User: How can a small helical binder cover exposed aromatic rings when they lie among both acidic and basic side chains? That is the problem at this site on the alpha-D-glucose 1-phosphate phosphatase YihX from Spirochaetota.

Target: MYKAVVFDFGNVLCGLDRMAFARAAAPRSKLSARDLDAALWGGSLEREHETGRFDSRGFYRRVAALAGFEPSYSYEEFAGDYRRIILPNPDGEAGLITARDRGARCFVLSNTSFLHARMIFENEVLASIPELHILSYKVGLMKPDPRIWLKLLEYTGLDAGDCLYIDDVEAYCDAARGLGFGVFCYDRNTHFLSQILQDMLK

Starting minibinder: MSEKVRRLQELVDVVQSKSNWDAVDAVLEEVEEEADDDDVDDDDKEELELLRLEVRAVAARLRRRRRRRRR

Computed backbone of the complex, before any changes:
Amino acid sequence: MYKAVVFDFGNVLCGLDRMAFARAAAPRSKLSARDLDAALWGGSLEREHETGRFDSRGFYRRVAALAGFEPSYSYEEFAGDYRRIILPNPDGEAGLITARDRGARCFVLSNTSFLHARMIFENEVLASIPELHILSYKVGLMKPDPRIWLKLLEYTGLDAGDCLYIDDVEAYCDAARGLGFGVFCYDRNTHFLSQILQDMLK
Amino acid sequence: MSEKVRRLQELVDVVQSKSNWDAVDAVLEEVEEEADDDDVDDDDKEELELLRLEVRAVAARLRRRRRRRRR
Repeated sequence: MYKAVVFDFGNVLCGLDRMAFARAAAPRSKLSARDLDAALWGGSLEREHETGRFDSRGFYRRVAALAGFEPSYSYEEFAGDYRRIILPNPDGEAGLITARDRGARCFVLSNTSFLHARMIFENEVLASIPELHILSYKVGLMKPDPRIWLKLLEYTGLDAGDCLYIDDVEAYCDAARGLGFGVFCYDRNTHFLSQILQDMLK
Repeated sequence: MSEKVRRLQELVDVVQSKSNWDAVDAVLEEVEEEADDDDVDDDDKEELELLRLEVRAVAARLRRRRRRRRR
């Protein structure tokens, strides 16, 4: 039925704990963990970072300025702490393997940054099973902008109706559905993705 | 330096999206050489390390397909 499965990364192929970074970095800054977390997400800093307007060292310099990092908090420590946001999700990895084993073409489509995208390629399953990874910081487009899904269709030659899109964010699922994708809005706390894909890829 | 890395990024993107068997090994060799160059600045080194991982993943996938075809 579906010829392809397109996976989000965050909270699908991995887990996310955004406070893990804020808790680690805040003692090195003039902000509380709560205020640091609030400054990082939901605004122009995130959007510019995840559409590639500046690189990871540029991101570090901007956060250092807004948070007042102590001089001893190096880029290397910052980058290591920023990686703590990404948690393993074995259920997501099992889902990706299941889709491959059912003969589906697999893809990743993610709003992400360089530091977190690197973790995709450090994981053999996430790096090698997908045929293509559409990453917002590389293409300069973010979900829910429909152009990021259209970029995937352009590169692959697939029709949206042949693709099952899996994401945890309802607004992104709605955007994909509006473009004609099949959609499953995944919750890593309540769903078993391999079983869901076994049912949907018969 | 930046320009060279950007060119390599474009080449990696091409081999990923087009699955060009003949180009993959050449791109891999060039990325491996640049990533091991100690004179590359730290920003470019980080980018090259990611490119290395990306092209190695493409190469592994394409080699697996070639072996299946030979069977």

Advisor: Burying rings calls for nonpolar surface, while the surrounding charges need suitable partners. The starting binder meets the site with its third helix. All structures and binding outcomes here are computed, not measured. Each design is compared with the template, the best one so far, and every substitution is in the binder.

User: What happens with Asp42Ser, Glu46Ser, Leu50Phe and Arg61Tyr?

Advisor: The design ranks far lower, with no reliable pose. In the template, Glu46 hydrogen-bonds to target Tyr75, Leu50 rests against target Phe114, Arg118 and Phe121, and Arg61 hydrogen-bonds to the target backbone at Pro130 and Glu131. Serine may be too short at 46 and phenylalanine too bulky at 50, but their effects cannot be separated.

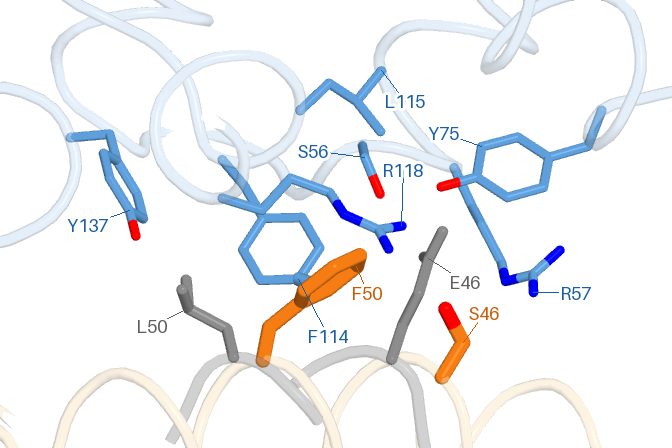
Leu50Phe and Glu46Ser near target Tyr75, Phe114 and Arg118, with old side chains gray, new ones orange and target residues blue. Only one of the repeated predictions is pictured each time, with dashes for its possible hydrogen bonds; some don't hold up in repeat predictions, and the text doesn't count them.

User: What about Asp42Trp with Asp43Trp?

Advisor: Computed binding goes down, and the binder's placement becomes uncertain. Both aspartates sit near target acids, Glu76 and Asp55 respectively, but Asp43 also forms a salt bridge with target Arg57. Losing that bridge, or fitting two large rings here, may cost more than any relief from repulsion.

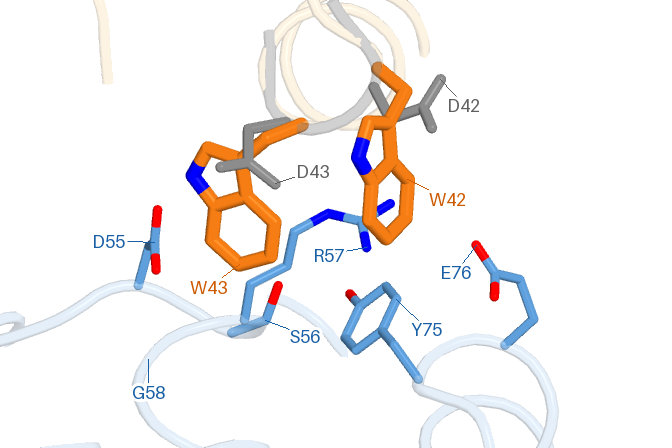
Asp42Trp and Asp43Trp, overlaid on the earlier pose, near target Asp55, Arg57 and Glu76.

User: And Asp42Ser with Leu53Ala?

Advisor: This pair comes out far behind in the prediction. Leu53 lies against target Phe121, and alanine would leave more of that ring uncovered. That is only a plausible cause, since no dependable pose emerges and position 42 changes too.

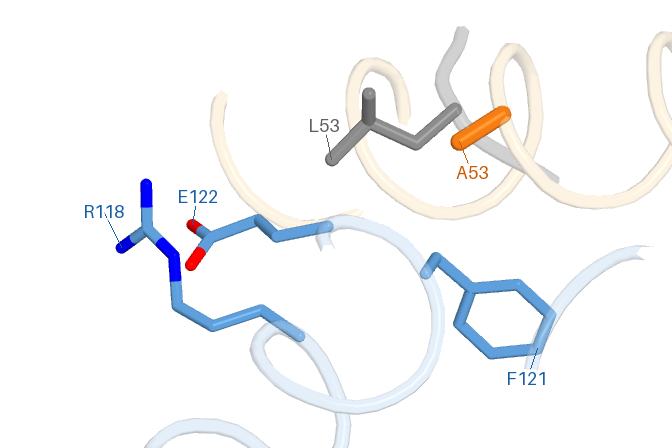
Leu53Ala beside target Arg118, Phe121 and Glu122.

User: How do Asp43Glu, Glu49His, Leu50Ile and Ala57Leu fare?

Advisor: They are predicted to impair binding severely, leaving the pose unresolved. Histidine gives up the negative charge that pairs Glu49 with target Arg118. Isoleucine branches closer to the backbone than Leu50, and leucine could crowd target Ala127, which Ala57 touches. Any of these might contribute.

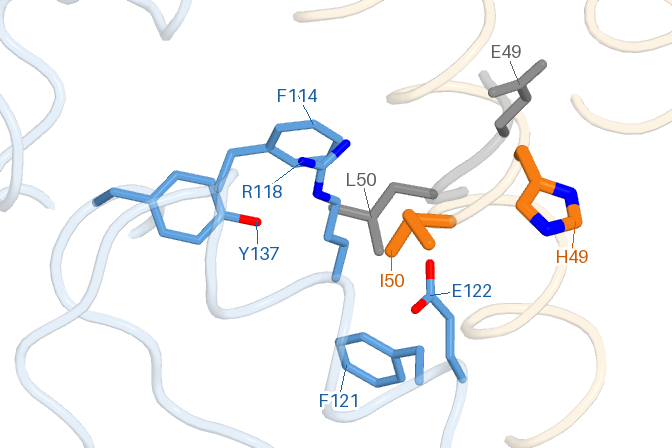
Leu50Ile and Glu49His near target Phe114, Arg118 and Phe121.

User: What do Asp36Glu, Asp43Glu, Glu47His and Glu49Arg do?

Advisor: The design ranks lower and has no trustworthy pose. Asp36 has no lasting target contact, while Glu47 leans on target Phe114. The clearest chemical suspect is Glu49Arg, which puts a positive charge where an acid pairs with target Arg118, though lengthening Asp43 could also disturb its salt bridge.

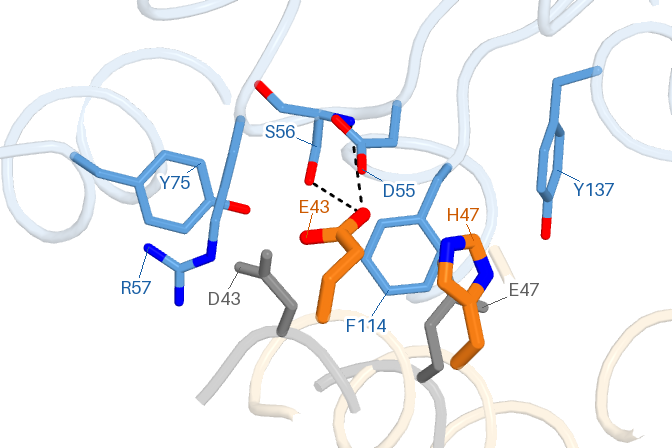
Asp43Glu and Glu47His near target Asp55, Arg57 and Phe114.

User: Suppose the substitutions are Arg7Lys, Asn20Ser, Ala26Glu and Val55Ile.

Advisor: Computed binding stays about level, so the template is unchanged. None of these positions holds a steady contact with the target before or after. Binder Asp42 is no longer close to target Glu76, without evident benefit.

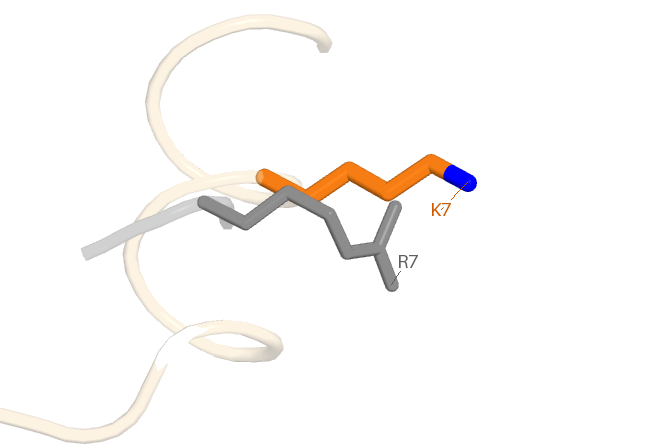
Arg7Lys, with no target residue near enough to draw.

User: How about Asp42Trp, Asp43Tyr and Leu53Phe?

Advisor: The prediction puts this design far behind, with no settled placement. Tyrosine cannot reproduce the salt bridge from Asp43 to target Arg57. Phenylalanine could in principle stack on target Phe121, but may not fit the space Leu53 occupies.

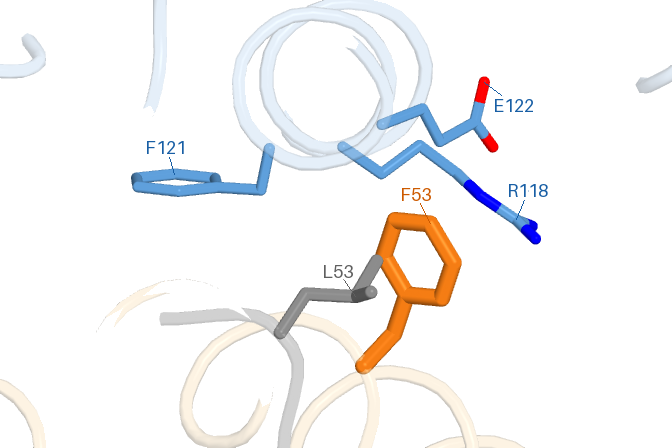
Leu53Phe beside target Arg118, Phe121 and Glu122.

User: What comes of Ala60Ile and Arg68Glu?

Advisor: Computed binding goes up, and this becomes the template. Ala60 has no regular partner, whereas Ile60 reaches target Glu124 and Ser128. Position 68 stays clear of the target with either residue. The added packing is the likelier explanation, although Arg68Glu also shifts the binder's overall charge.

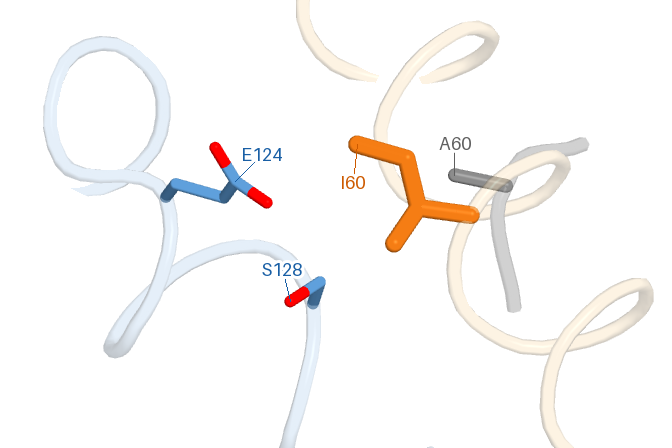
Ala60Ile beside target Glu124 and Ser128.

User: And Leu50Met with Ala57Asp?

Advisor: This ranks far below the new template, and its pose is uncertain. Methionine is more flexible than Leu50 and may fit less snugly between target Phe114 and Phe121. Aspartate brings a charge to where Ala57 sits against target Ala127 and Ser128, which could be costly to bury.

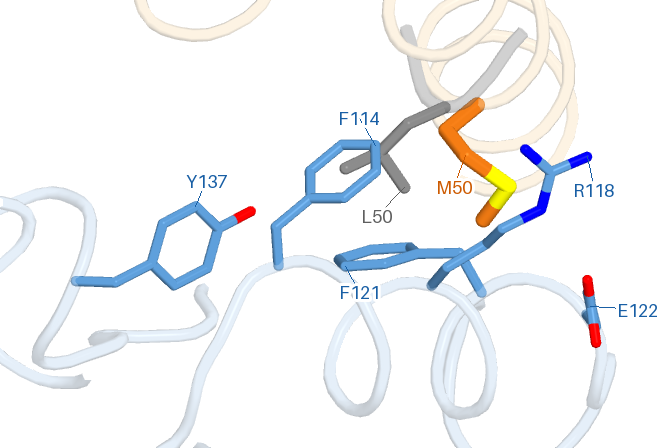
Leu50Met, overlaid on the earlier pose, near target Phe114, Arg118 and Phe121.

User: What is the result of Asp42Leu, Glu49Val, Leu53Met and Ile60Val?

Advisor: Computed binding drops sharply, with no credible pose. Asp42 only grazes target Arg57, but the other substitutions alter firmer contacts. Valine at 49 offers target Arg118 no charge, methionine reshapes the contact with target Phe121, and valine at 60 has less reach toward target Glu124 and Ser128. The losses may add up.

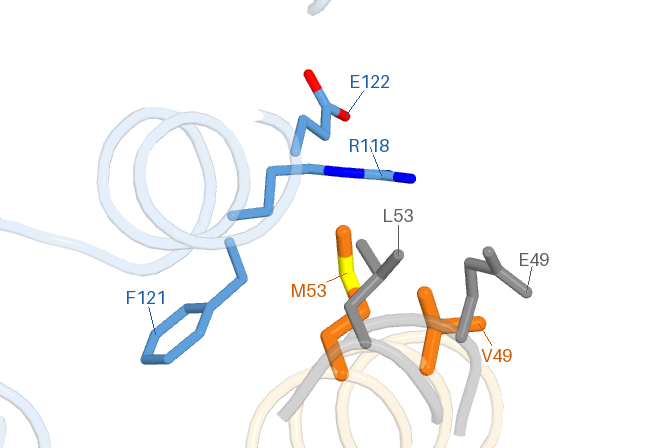
Leu53Met and Glu49Val near target Arg118, Phe121 and Glu122.

User: How does a design with Gln16Ile, Ala57Gly and Arg61Leu do?

Advisor: It comes out well behind in the prediction and cannot be placed reliably. Leucine cannot make the hydrogen bonds from Arg61 to the target backbone at Pro130 and Glu131. Gln16, on the first helix, brushes target Glu131 and Leu132, and isoleucine removes its polar tip. Glycine trims the contact with target Ala127 and Ser128. Which matters most is unclear.

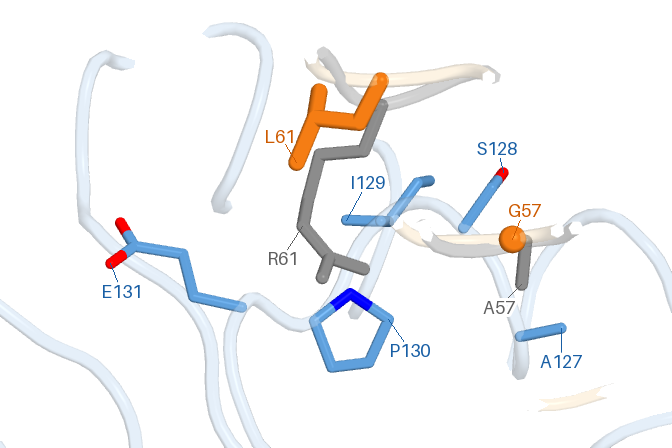
Arg61Leu and Ala57Gly near target Ala127, Ser128, Pro130 and Glu131.

User: What about Glu46Gln, Glu47Asp, Glu54Asp and Arg65Pro?

Advisor: A large loss of binding is predicted, again without a firm pose. Glu46 loses its charge beside target Tyr75, and the shorter aspartates may fall short of target Phe114 and Lys138. Proline removes the salt bridge from Arg65 to target Glu131 and tends to break helices.

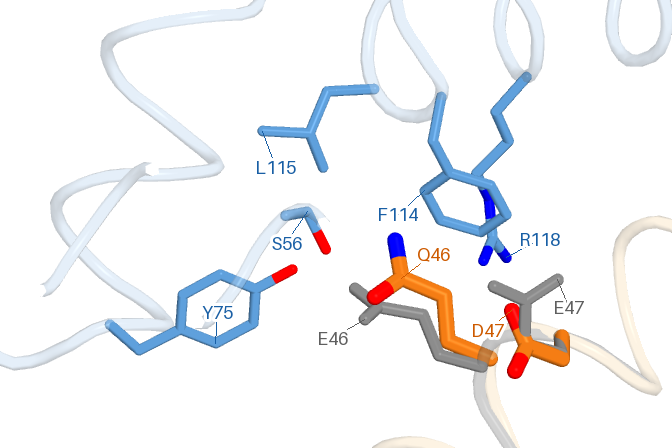
Glu46Gln and Glu47Asp, overlaid on the earlier pose, near target Tyr75 and Phe114.

User: And Asp42Ala with Glu47His?

Advisor: The pair ranks higher and is carried forward. Ala42 skims target Arg57 as the aspartate does, and His47 keeps the contact with target Phe114, perhaps suiting that ring better than a carboxylate. Elsewhere, binder Asp13 gains a salt bridge to target Lys138. Glu47His also appears in a lower-ranked design, so that setback may stem from the substitutions accompanying it.

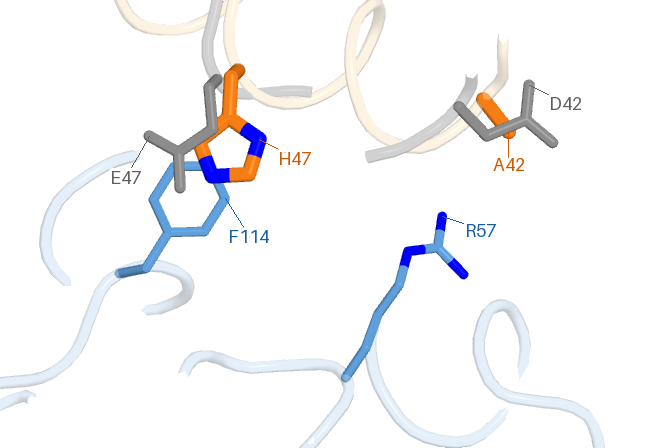
Glu47His and Asp42Ala near target Phe114 and Arg57.

User: What happens with Val14Glu, Gln16Glu, Ser17Thr and Ala57Gly?

Advisor: They are predicted to improve binding, and all enter the template. Positions 16 and 17 go from no steady contact to lying against target Leu132. Glu16 also hydrogen-bonds to target His133, and Thr17 touches target Tyr155. Glu14 stays clear, while Gly57 keeps only a faint contact with target Ala127 and Ser128. The gain probably comes from this added patch along the target's strand, and glycine at 57 is evidently tolerated here.

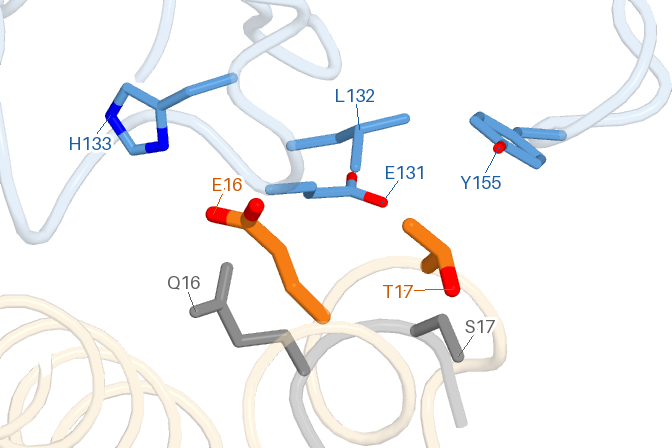
Gln16Glu and Ser17Thr near target Leu132, His133 and Tyr155.

User: How do Lys18Ser, Val58Thr and Arg71Gln fare?

Advisor: This design comes out ahead in the prediction and becomes the template. None of the three positions has a steady target contact before or after. Binder Glu46 gains a salt bridge to target Arg57, while Thr17 leaves target Tyr155 and Arg61 leaves target Pro130. These mixed changes do not clearly explain the gain.

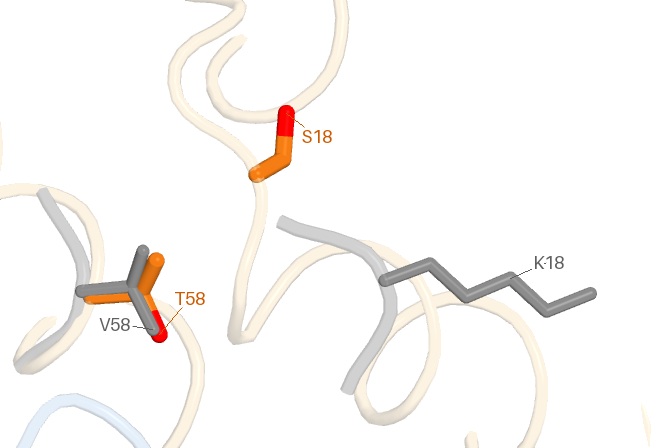
Lys18Ser and Val58Thr, with the old binder overlaid on the new pose and no target residue near enough to draw.

User: And Glu16Asp with Glu49Arg?

Advisor: Computed binding falls steeply, and no reliable pose remains. Glu16 hydrogen-bonds to both the side chain and backbone of target His133, which a shorter aspartate may not reach. Arg49 would face target Arg118 with a like charge in place of a salt bridge. Either could be responsible.

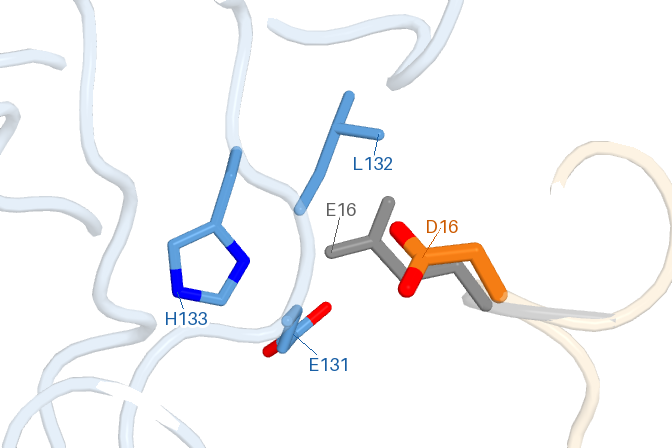
Glu16Asp, overlaid on the earlier pose, near target Glu131, Leu132 and His133.

User: Which design is best overall, and what does this target want?

Advisor: The best carries Val14Glu, Gln16Glu, Ser17Thr, Lys18Ser, Asp42Ala, Glu47His, Ala57Gly, Val58Thr, Ala60Ile, Arg68Glu and Arg71Gln. It ranks far above the start, and its interface is predicted with confidence.

Final sequence: MSEKVRRLQELVDEVETSSNWDAVDAVLEEVEEEADDDDVDADDKEHLELLRLEVRGTAIRLRRRRRERRQ

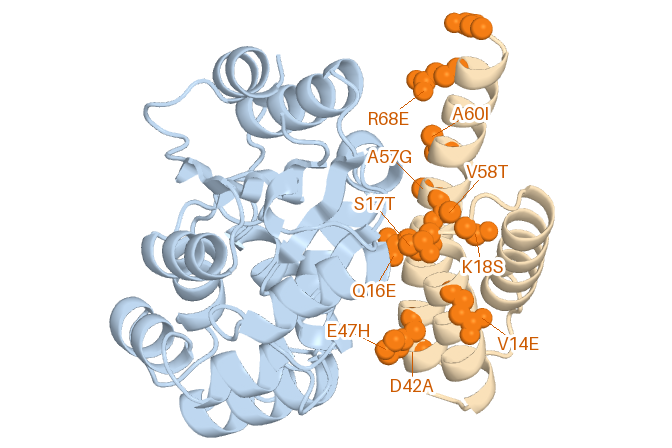
The whole final complex, with the target pale blue, the binder pale orange and side chains that differ from the start as orange spheres.

The predictions favor a nonpolar center on the third helix, with Leu50 and Leu53 covering target Phe121, and Leu50 and His47 against target Phe114. Ile60 extends the packing to target Glu124 and Ser128, and Arg61 lies against target Ser128 and Glu131.

Around that center, they favor acids facing the target's bases: Asp43 and Glu46 for Arg57, Glu49 for Arg118, and Glu54 and Asp13 for Lys138. Glu46 also hydrogen-bonds to target Tyr75. Along the target's strand, Glu16 bonds to His133 and joins Thr17 against Leu132.

They disfavor designs that replace either central leucine, remove the acid at 49, put aromatic rings at 42 and 43, or put anything larger than alanine at 57. Designs with proline in the third helix or shortened interface glutamates also rank lower. Since substitutions always come in groups, each preference for a single position is an inference.